Scientist: What is the target, and where does the binder sit?

Colleague: It is a bacterial CBS domain-containing protein. The site is mostly helical, with nonpolar side chains lying among charged ones, several of them arginines.

Scientist: The target sequence is: MKTVNDVMQHKLRGGASAEVFSIAPIASVYEAIEMMSDCHVGALPVMIDDKLVGIVSERDYARKVILKDKSSKQTRVSEIMTREVVTVTARDRVADCVDLMTNHHIRHLVVVEEGVVTGMLSLRDLFNEIIDEQSETIGQLEGYIRGGQ

The starting design, a 92-residue minibinder, is: HETLEEFEAELGPKIKKLLKLAKREYKKYGMNQPLDPPEFEALLEKMAEEMAKEVMASDDEDLKELVQDPFFFEVLRIMVEVFQEEAAAQAQ

Here is the predicted structure of the unmutated complex.
């Protein structure tokens, strides 16, 4: 059974930063998309000091700015962010996180431990963990079959 | 819930040009039912590649900028999701 902790540890082994990048609601969307691009993430927690107030994603940008032909420099994060943030903990199961994303029609979750934002999860992160588990299983079966020859 | 007509009504002018291209490209695949996630991603990758080739060969500087945007793939994903919802509604 894979958990959020397993995914987060795998991401760290893969070179992801342990630092949690966030953006202020008064920041421009331009700053947010620049940070997403530089950090290779599809979403950012929106925070005032240490308080989580929203989430802004590449989908928010695409749908509410690009598709509307608006200026990212003249649009604030607060104007496009999602205020109802779905959160999980390190102990939650990957399968339950996929269900949450499906049921809420979202592709990102914020990881919170004792009121503190500790990370982000993407649907891609979850599928990569599932795919890696399946690849390891296939490799073990292939090794067993070939070894018996 | 969101029809293609409703979606198109809220689009800016240069995005409407992109929508026309995406719709034409999507029709080449003749999809009448939802794809599973890996198949959907493969469709998006193929569409993005073919659309970018056509746009980059054109004189349309606005479309060239759009297809080179790092978030172009997400824009295309939204469009294809709308196409699939429209097709599913018509097939019931």
């Amino acid at each position: 059974m894979k958990t959020v902790n397993d995914v987060m540890q795998h991401k760290l082994r893969g070179g992801a930063s342990a630092e949690v990048f966030s953006i202020a609601p008064i920041a421009s969307v331009y700053e947010a998309i620049e940070m997403m691009s530089d950090c290779h993430v599809g979403a950012l927690p929106v925070m005032i000091d240490d308080k989580l107030v929203g989430i802004v994603s590449e989908r928010d940008y695409a749908r509410k700015v690009i598709l509307k032909d608006k200026s990212s420099k003249q649009t604030r994060v607060s104007e496009i962010m999602t205020r109802e943030v779905v959160t999980v903990t390190a102990r939650d199961r990957v399968a339950d996180c996929v269900d949450l994303m499906t049921n809420h029609h979202i592709r990102h979750l914020v990881v919170v431990e004792e009121g503190v934002v500790t990370g982000m999860l993407s649907l891609r992160d979850l599928f990569n963990e599932i795919i890696d588990e399946q690849s390891e299983t296939i490799g073990q079966l292939e090794g067993y079959i070939r070894g018996g020859q | 819930h969101e029809t293609l007509e409703e979606f198109e009504a809220e689009l800016g002018p240069k995005i409407k040009k992109l929508l026309k291209l995406a719709k034409r490209e999507y029709k080449k695949y003749g999809m009448n039912q939802p794809l599973d996630p890996p198949e959907f991603e493969a469709l998006l990758e193929k569409m993005a590649e073919e659309m970018a080739k056509e746009v980059m060969a054109s004189d349309d500087e606005d479309l060239k900028e759009l297809v080179q945007d790092p978030f172009f793939f997400e824009v295309l994903r939204i469009m294809v999701e709308v196409f699939q919802e429209e097709a599913a509604a018509q097939a019931q």

How should I read the results?

Colleague: All structures and binding effects here are computed, and only experiments could confirm them.

Scientist: What does I78Q do, in the binder's fifth helix?

Colleague: It is predicted to be harmful. Ile78 rests against the target's Arg59, Ala62, Arg63 and Leu67, and with glutamine the binder has no reliable placement. A polar amide probably suits this patch of methyl groups and arginine stems poorly.

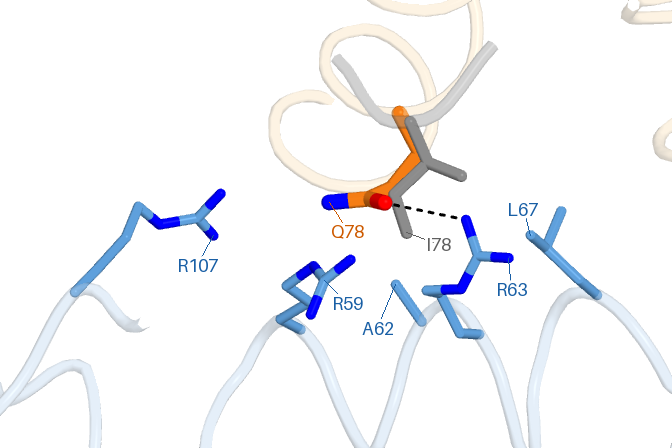
I78Q beside the target's Arg59, Ala62, Arg63, Leu67 and Arg107, with the old side chain gray, the new one orange and target residues blue. Dashes in these pictures mark polar contacts in a single prediction; the discussion ignores those that don't recur across predictions.

Scientist: And E2V, near the binder's N-terminus?

Colleague: Predicted binding is weaker. Glu2 forms a salt bridge with the target's Arg63, which uncharged valine cannot do. That may be the cause, though the variant's position on the target is uncertain.

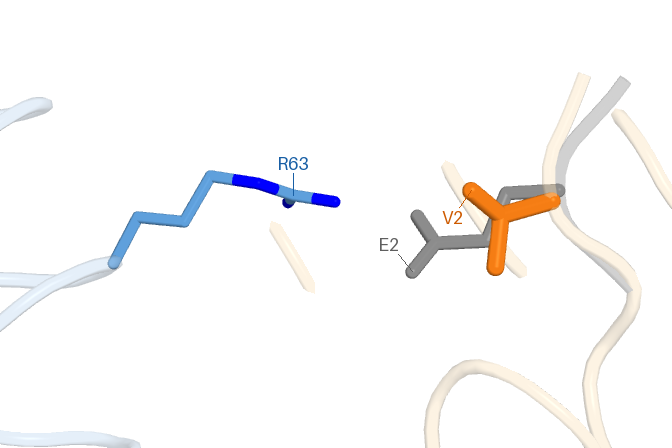
E2V laid onto the earlier design's pose, with the target's Arg63.

Scientist: What about E81Q, in the fifth helix?

Colleague: The predicted effect is negative. Glu81 pairs with the target's Arg59, and glutamine keeps its shape but removes its charge. No dependable binding arrangement emerges, so the new contacts are unknown.

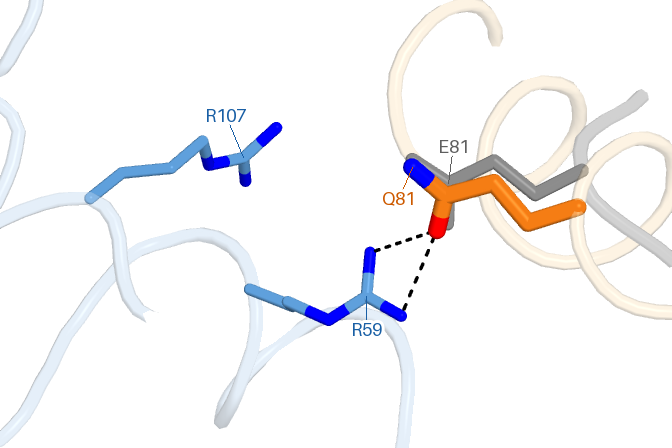
E81Q with the target's Arg59 and Arg107.

Scientist: How does I78W fare?

Colleague: That variant is expected to be a weaker binder, and its docking is uncertain. Tryptophan is hydrophobic, but its broad ring may not fit where isoleucine nestles against the target's Ala62 and Leu67.

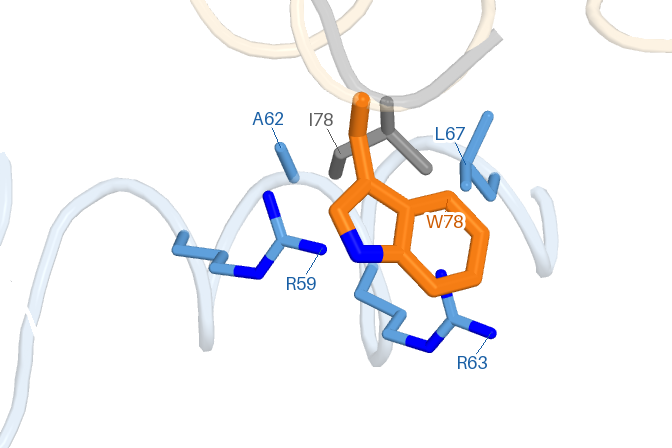
I78W laid onto the earlier design's pose, with the target's Arg59, Ala62, Arg63 and Leu67.

Scientist: And E81M?

Colleague: It is predicted to bind more weakly. Methionine cannot replace the salt bridge to the target's Arg59, and again the complex is poorly defined. The starting design remains the best design so far.

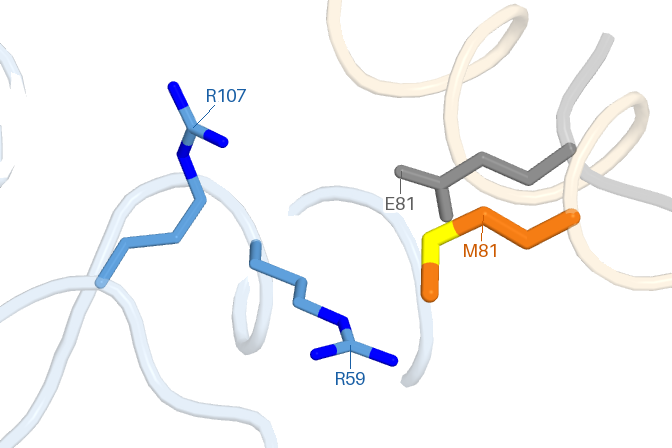
E81M with the target's Arg59 and Arg107.

Scientist: What happens with I15N, in the binder's second helix?

Colleague: Predicted binding is much stronger, and this becomes the best design so far. Ile15 lies against the target's Ile66 and Leu67, while Asn15 keeps only Leu67. The binder's Phe71 now reaches Ile66, and its Glu74 is no longer close to the target's like-charged Glu58. The smaller, polar residue may let the binder settle differently, though these shifts do not clearly explain so large a gain.

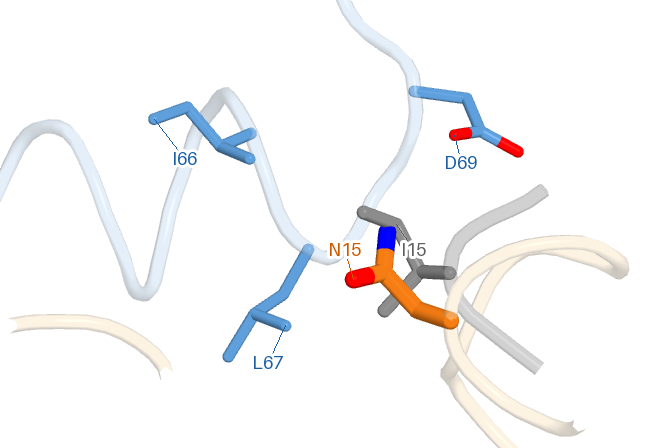
I15N with the target's Ile66, Leu67 and Asp69.

Scientist: With Asn15 in place, what does F71M do in the fifth helix?

Colleague: It is predicted to be harmless, with no clear gain, so Phe71 stays. Phenylalanine touches the target's Ile33, Glu58, Tyr61 and Ile66, and methionine keeps all but Ile33. The aromatic ring seems dispensable.

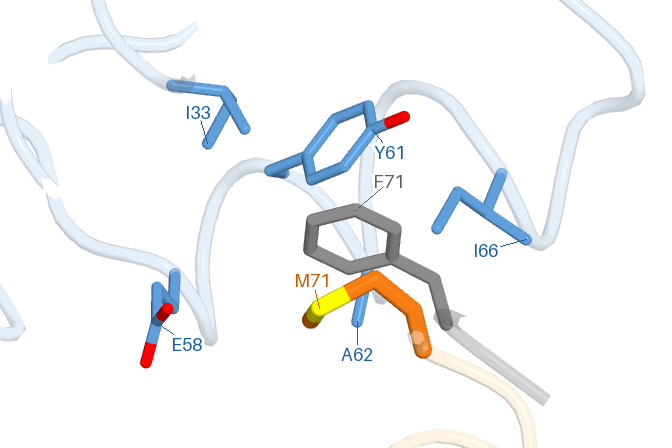
F71M with the target's Ile33, Glu58, Tyr61, Ala62 and Ile66.

Scientist: And P13R, in the second helix?

Colleague: Predicted binding is about the same, so it is not kept. Pro13 only grazes the target's Asp69. Arginine could in principle pair with that acid, but it makes no lasting contact with the target.

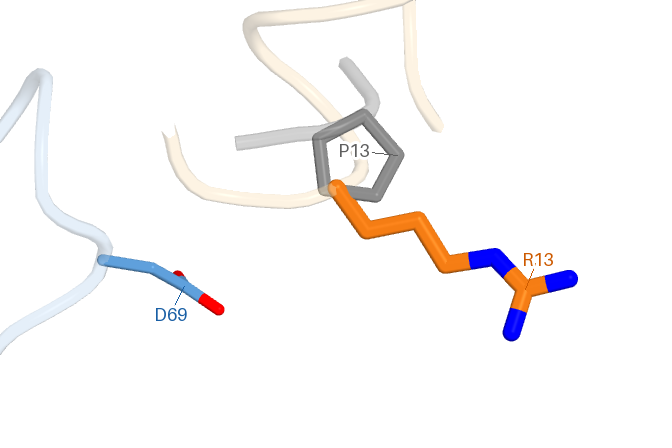
P13R with the target's Asp69.

Scientist: What about E81Y?

Colleague: The predicted effect is neutral, and Glu81 stays. In the best design so far it forms salt bridges with the target's Arg59 and Arg107, whereas tyrosine has no stable partner. The binder's Glu74 also loses contact with Ala62, and its Ile78 with Arg59, but its Arg77 is no longer near the like-charged Arg107, which may compensate. The earlier substitutions at position 81 lack Asn15, so the need for an acid may depend on the rest of the binder.

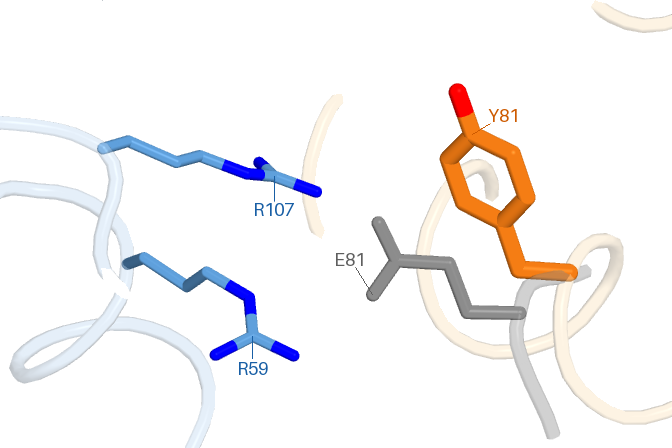
E81Y with the target's Arg59 and Arg107.

Scientist: How does E10R fare, in the first helix?

Colleague: It is expected to be a weaker binder. Glu10 pairs with the target's Lys68, while arginine brings a positive charge near both Lys68 and Arg63. The binder's Glu2 also loses its salt bridge to Arg63. Repulsion is the likely cause.

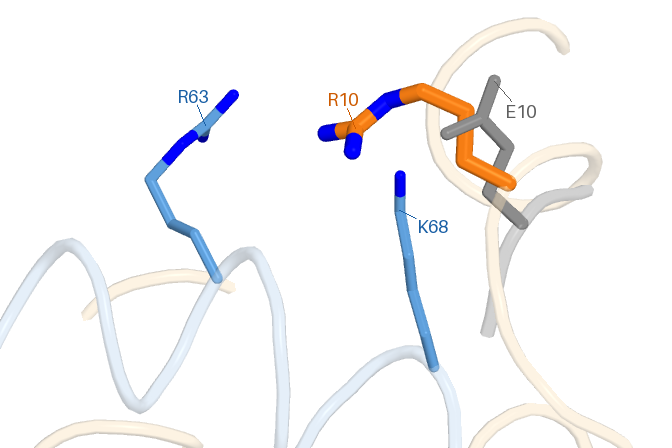
E10R with the target's Arg63 and Lys68.

Scientist: And E10Q?

Colleague: Predicted binding is essentially unchanged, and Glu10 stays. Glutamine gives up the salt bridge and merely brushes the target's Arg63 and Lys68. This suggests that avoiding a positive charge here matters more than supplying a negative one.

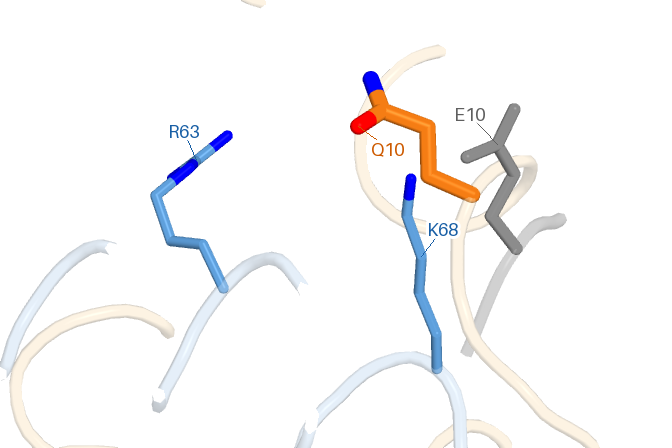
E10Q with the target's Arg63 and Lys68.

Scientist: What does I78N do?

Colleague: The predicted effect is strongly negative. Asparagine hydrogen-bonds to the target's Arg59 and Arg63 and still leans on Arg63, but loses isoleucine's packing against Arg59, Ala62 and Leu67. The binder's Phe7 picks up Arg63, while its Glu74 loses the salt bridge to Arg59. Together with glutamine and tryptophan, this points to a need for a compact hydrophobic side chain, which new hydrogen bonds do not replace.

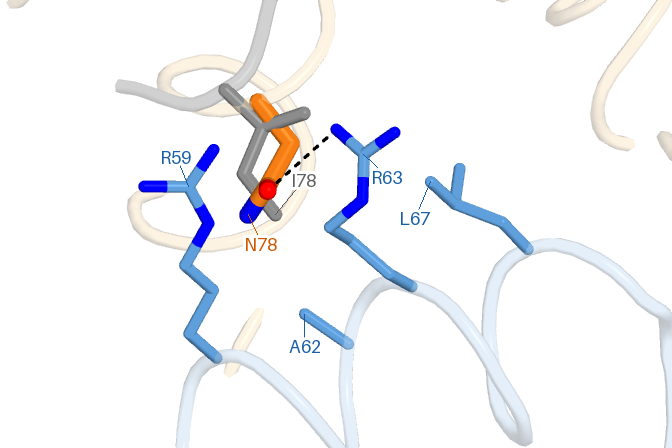
I78N with the target's Arg59, Ala62, Arg63 and Leu67.

Scientist: And P37T, in a binder loop?

Colleague: It is predicted to be helpful, giving a new best design so far alongside Asn15. Neither proline nor threonine holds a steady contact with the target. However, the binder's neighboring Asp36 now lies against the target's Leu123, and the binder's Asp69 hydrogen-bonds to the target's Tyr61. These gains seem to outweigh the binder's Phe71 leaving Ile66 and its Glu74 returning near Glu58. Removing proline's backbone constraint may let the loop adjust.

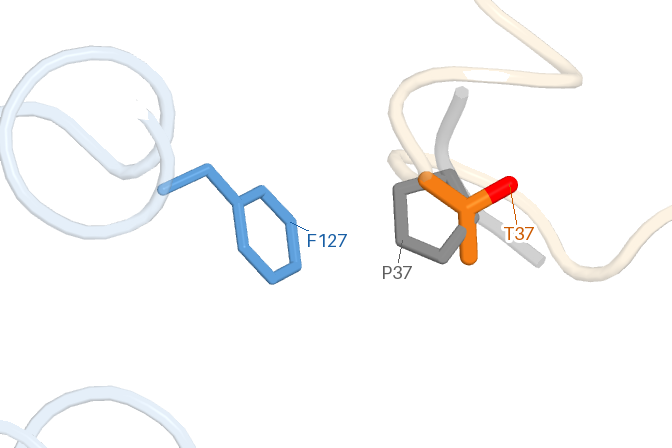
P37T with the target's Phe127.

Scientist: With Asn15 and Thr37 in place, what about F71G?

Colleague: That variant is predicted to bind more tightly, so Gly71 is carried forward. Phenylalanine covers the target's Ile33, Glu58 and Tyr61, whereas glycine only skims Tyr61, Ala62 and Ile66. The binder's Pro70 now meets Ile33 and its Asp69 meets Ile66, although its Glu10 loses the salt bridge to Lys68. Removing the side chain may let the preceding loop approach the target, which methionine, still fairly large, might not allow.

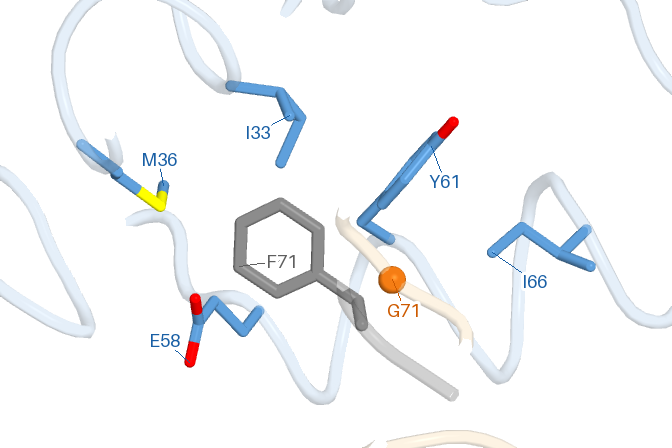
F71G with the target's Ile33, Met36, Glu58, Tyr61 and Ile66.

Scientist: And E2W?

Colleague: Predicted binding is weaker, so Glu2 stays. Its salt bridge to the target's Arg63 gives way to a glancing tryptophan contact. The binder's Gly12 gains a backbone hydrogen bond with Leu67, but its Ile78 comes off Ala62. As with valine, losing the negative charge is a plausible cause.

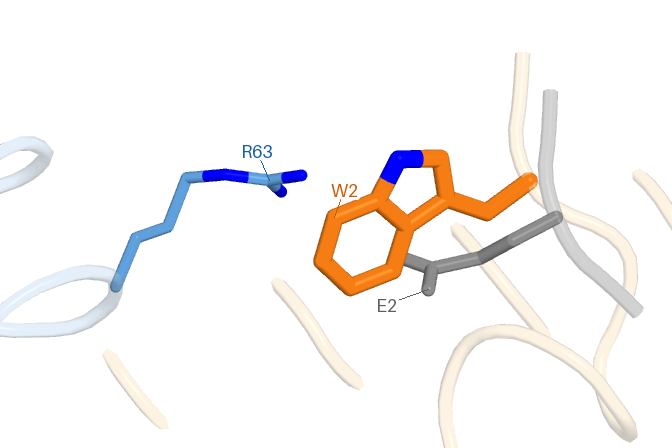
E2W with the target's Arg63.

Scientist: Which design is best overall?

Colleague: The one with I15N/P37T/F71G. It is predicted to bind much more tightly than the starting design, and its interface is modelled with confidence. Its sequence is: HETLEEFEAELGPKNKKLLKLAKREYKKYGMNQPLDTPEFEALLEKMAEEMAKEVMASDDEDLKELVQDPGFFEVLRIMVEVFQEEAAAQAQ

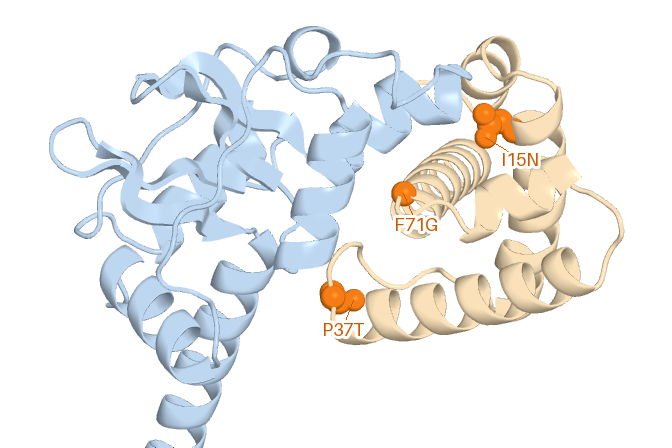
The whole final complex, with the target pale blue, the binder pale orange and the side chains that differ from the start as orange spheres.

Scientist: So what does this target want from a binder?

Colleague: The predictions favor hydrophobic packing around the target's Ala62, Ile66 and Leu67, supplied by the binder's Phe7, Leu11, Val75 and Ile78. Of these, only position 78 is varied, and it prefers isoleucine to an amide or a bulky ring.

Around that core, the target's basic residues meet binder acids: Arg63 pairs with Glu2, Arg59 and Arg107 with Glu74 and Glu81, Arg107 also with Asp36, and Arg124 with Glu41. Glu2 looks worth keeping, while the value of Glu81 depends on context. Position 10 tolerates a neutral amide, but a positive charge there is best avoided.

The predictions also favor asparagine at 15, which in the final design hydrogen-bonds to the target's Asp69 and the backbone of Ile66. Threonine at 37 and glycine at 71 complete the picture, apparently by letting their neighbors reach the target, so a side chain with many contacts is not always one to keep.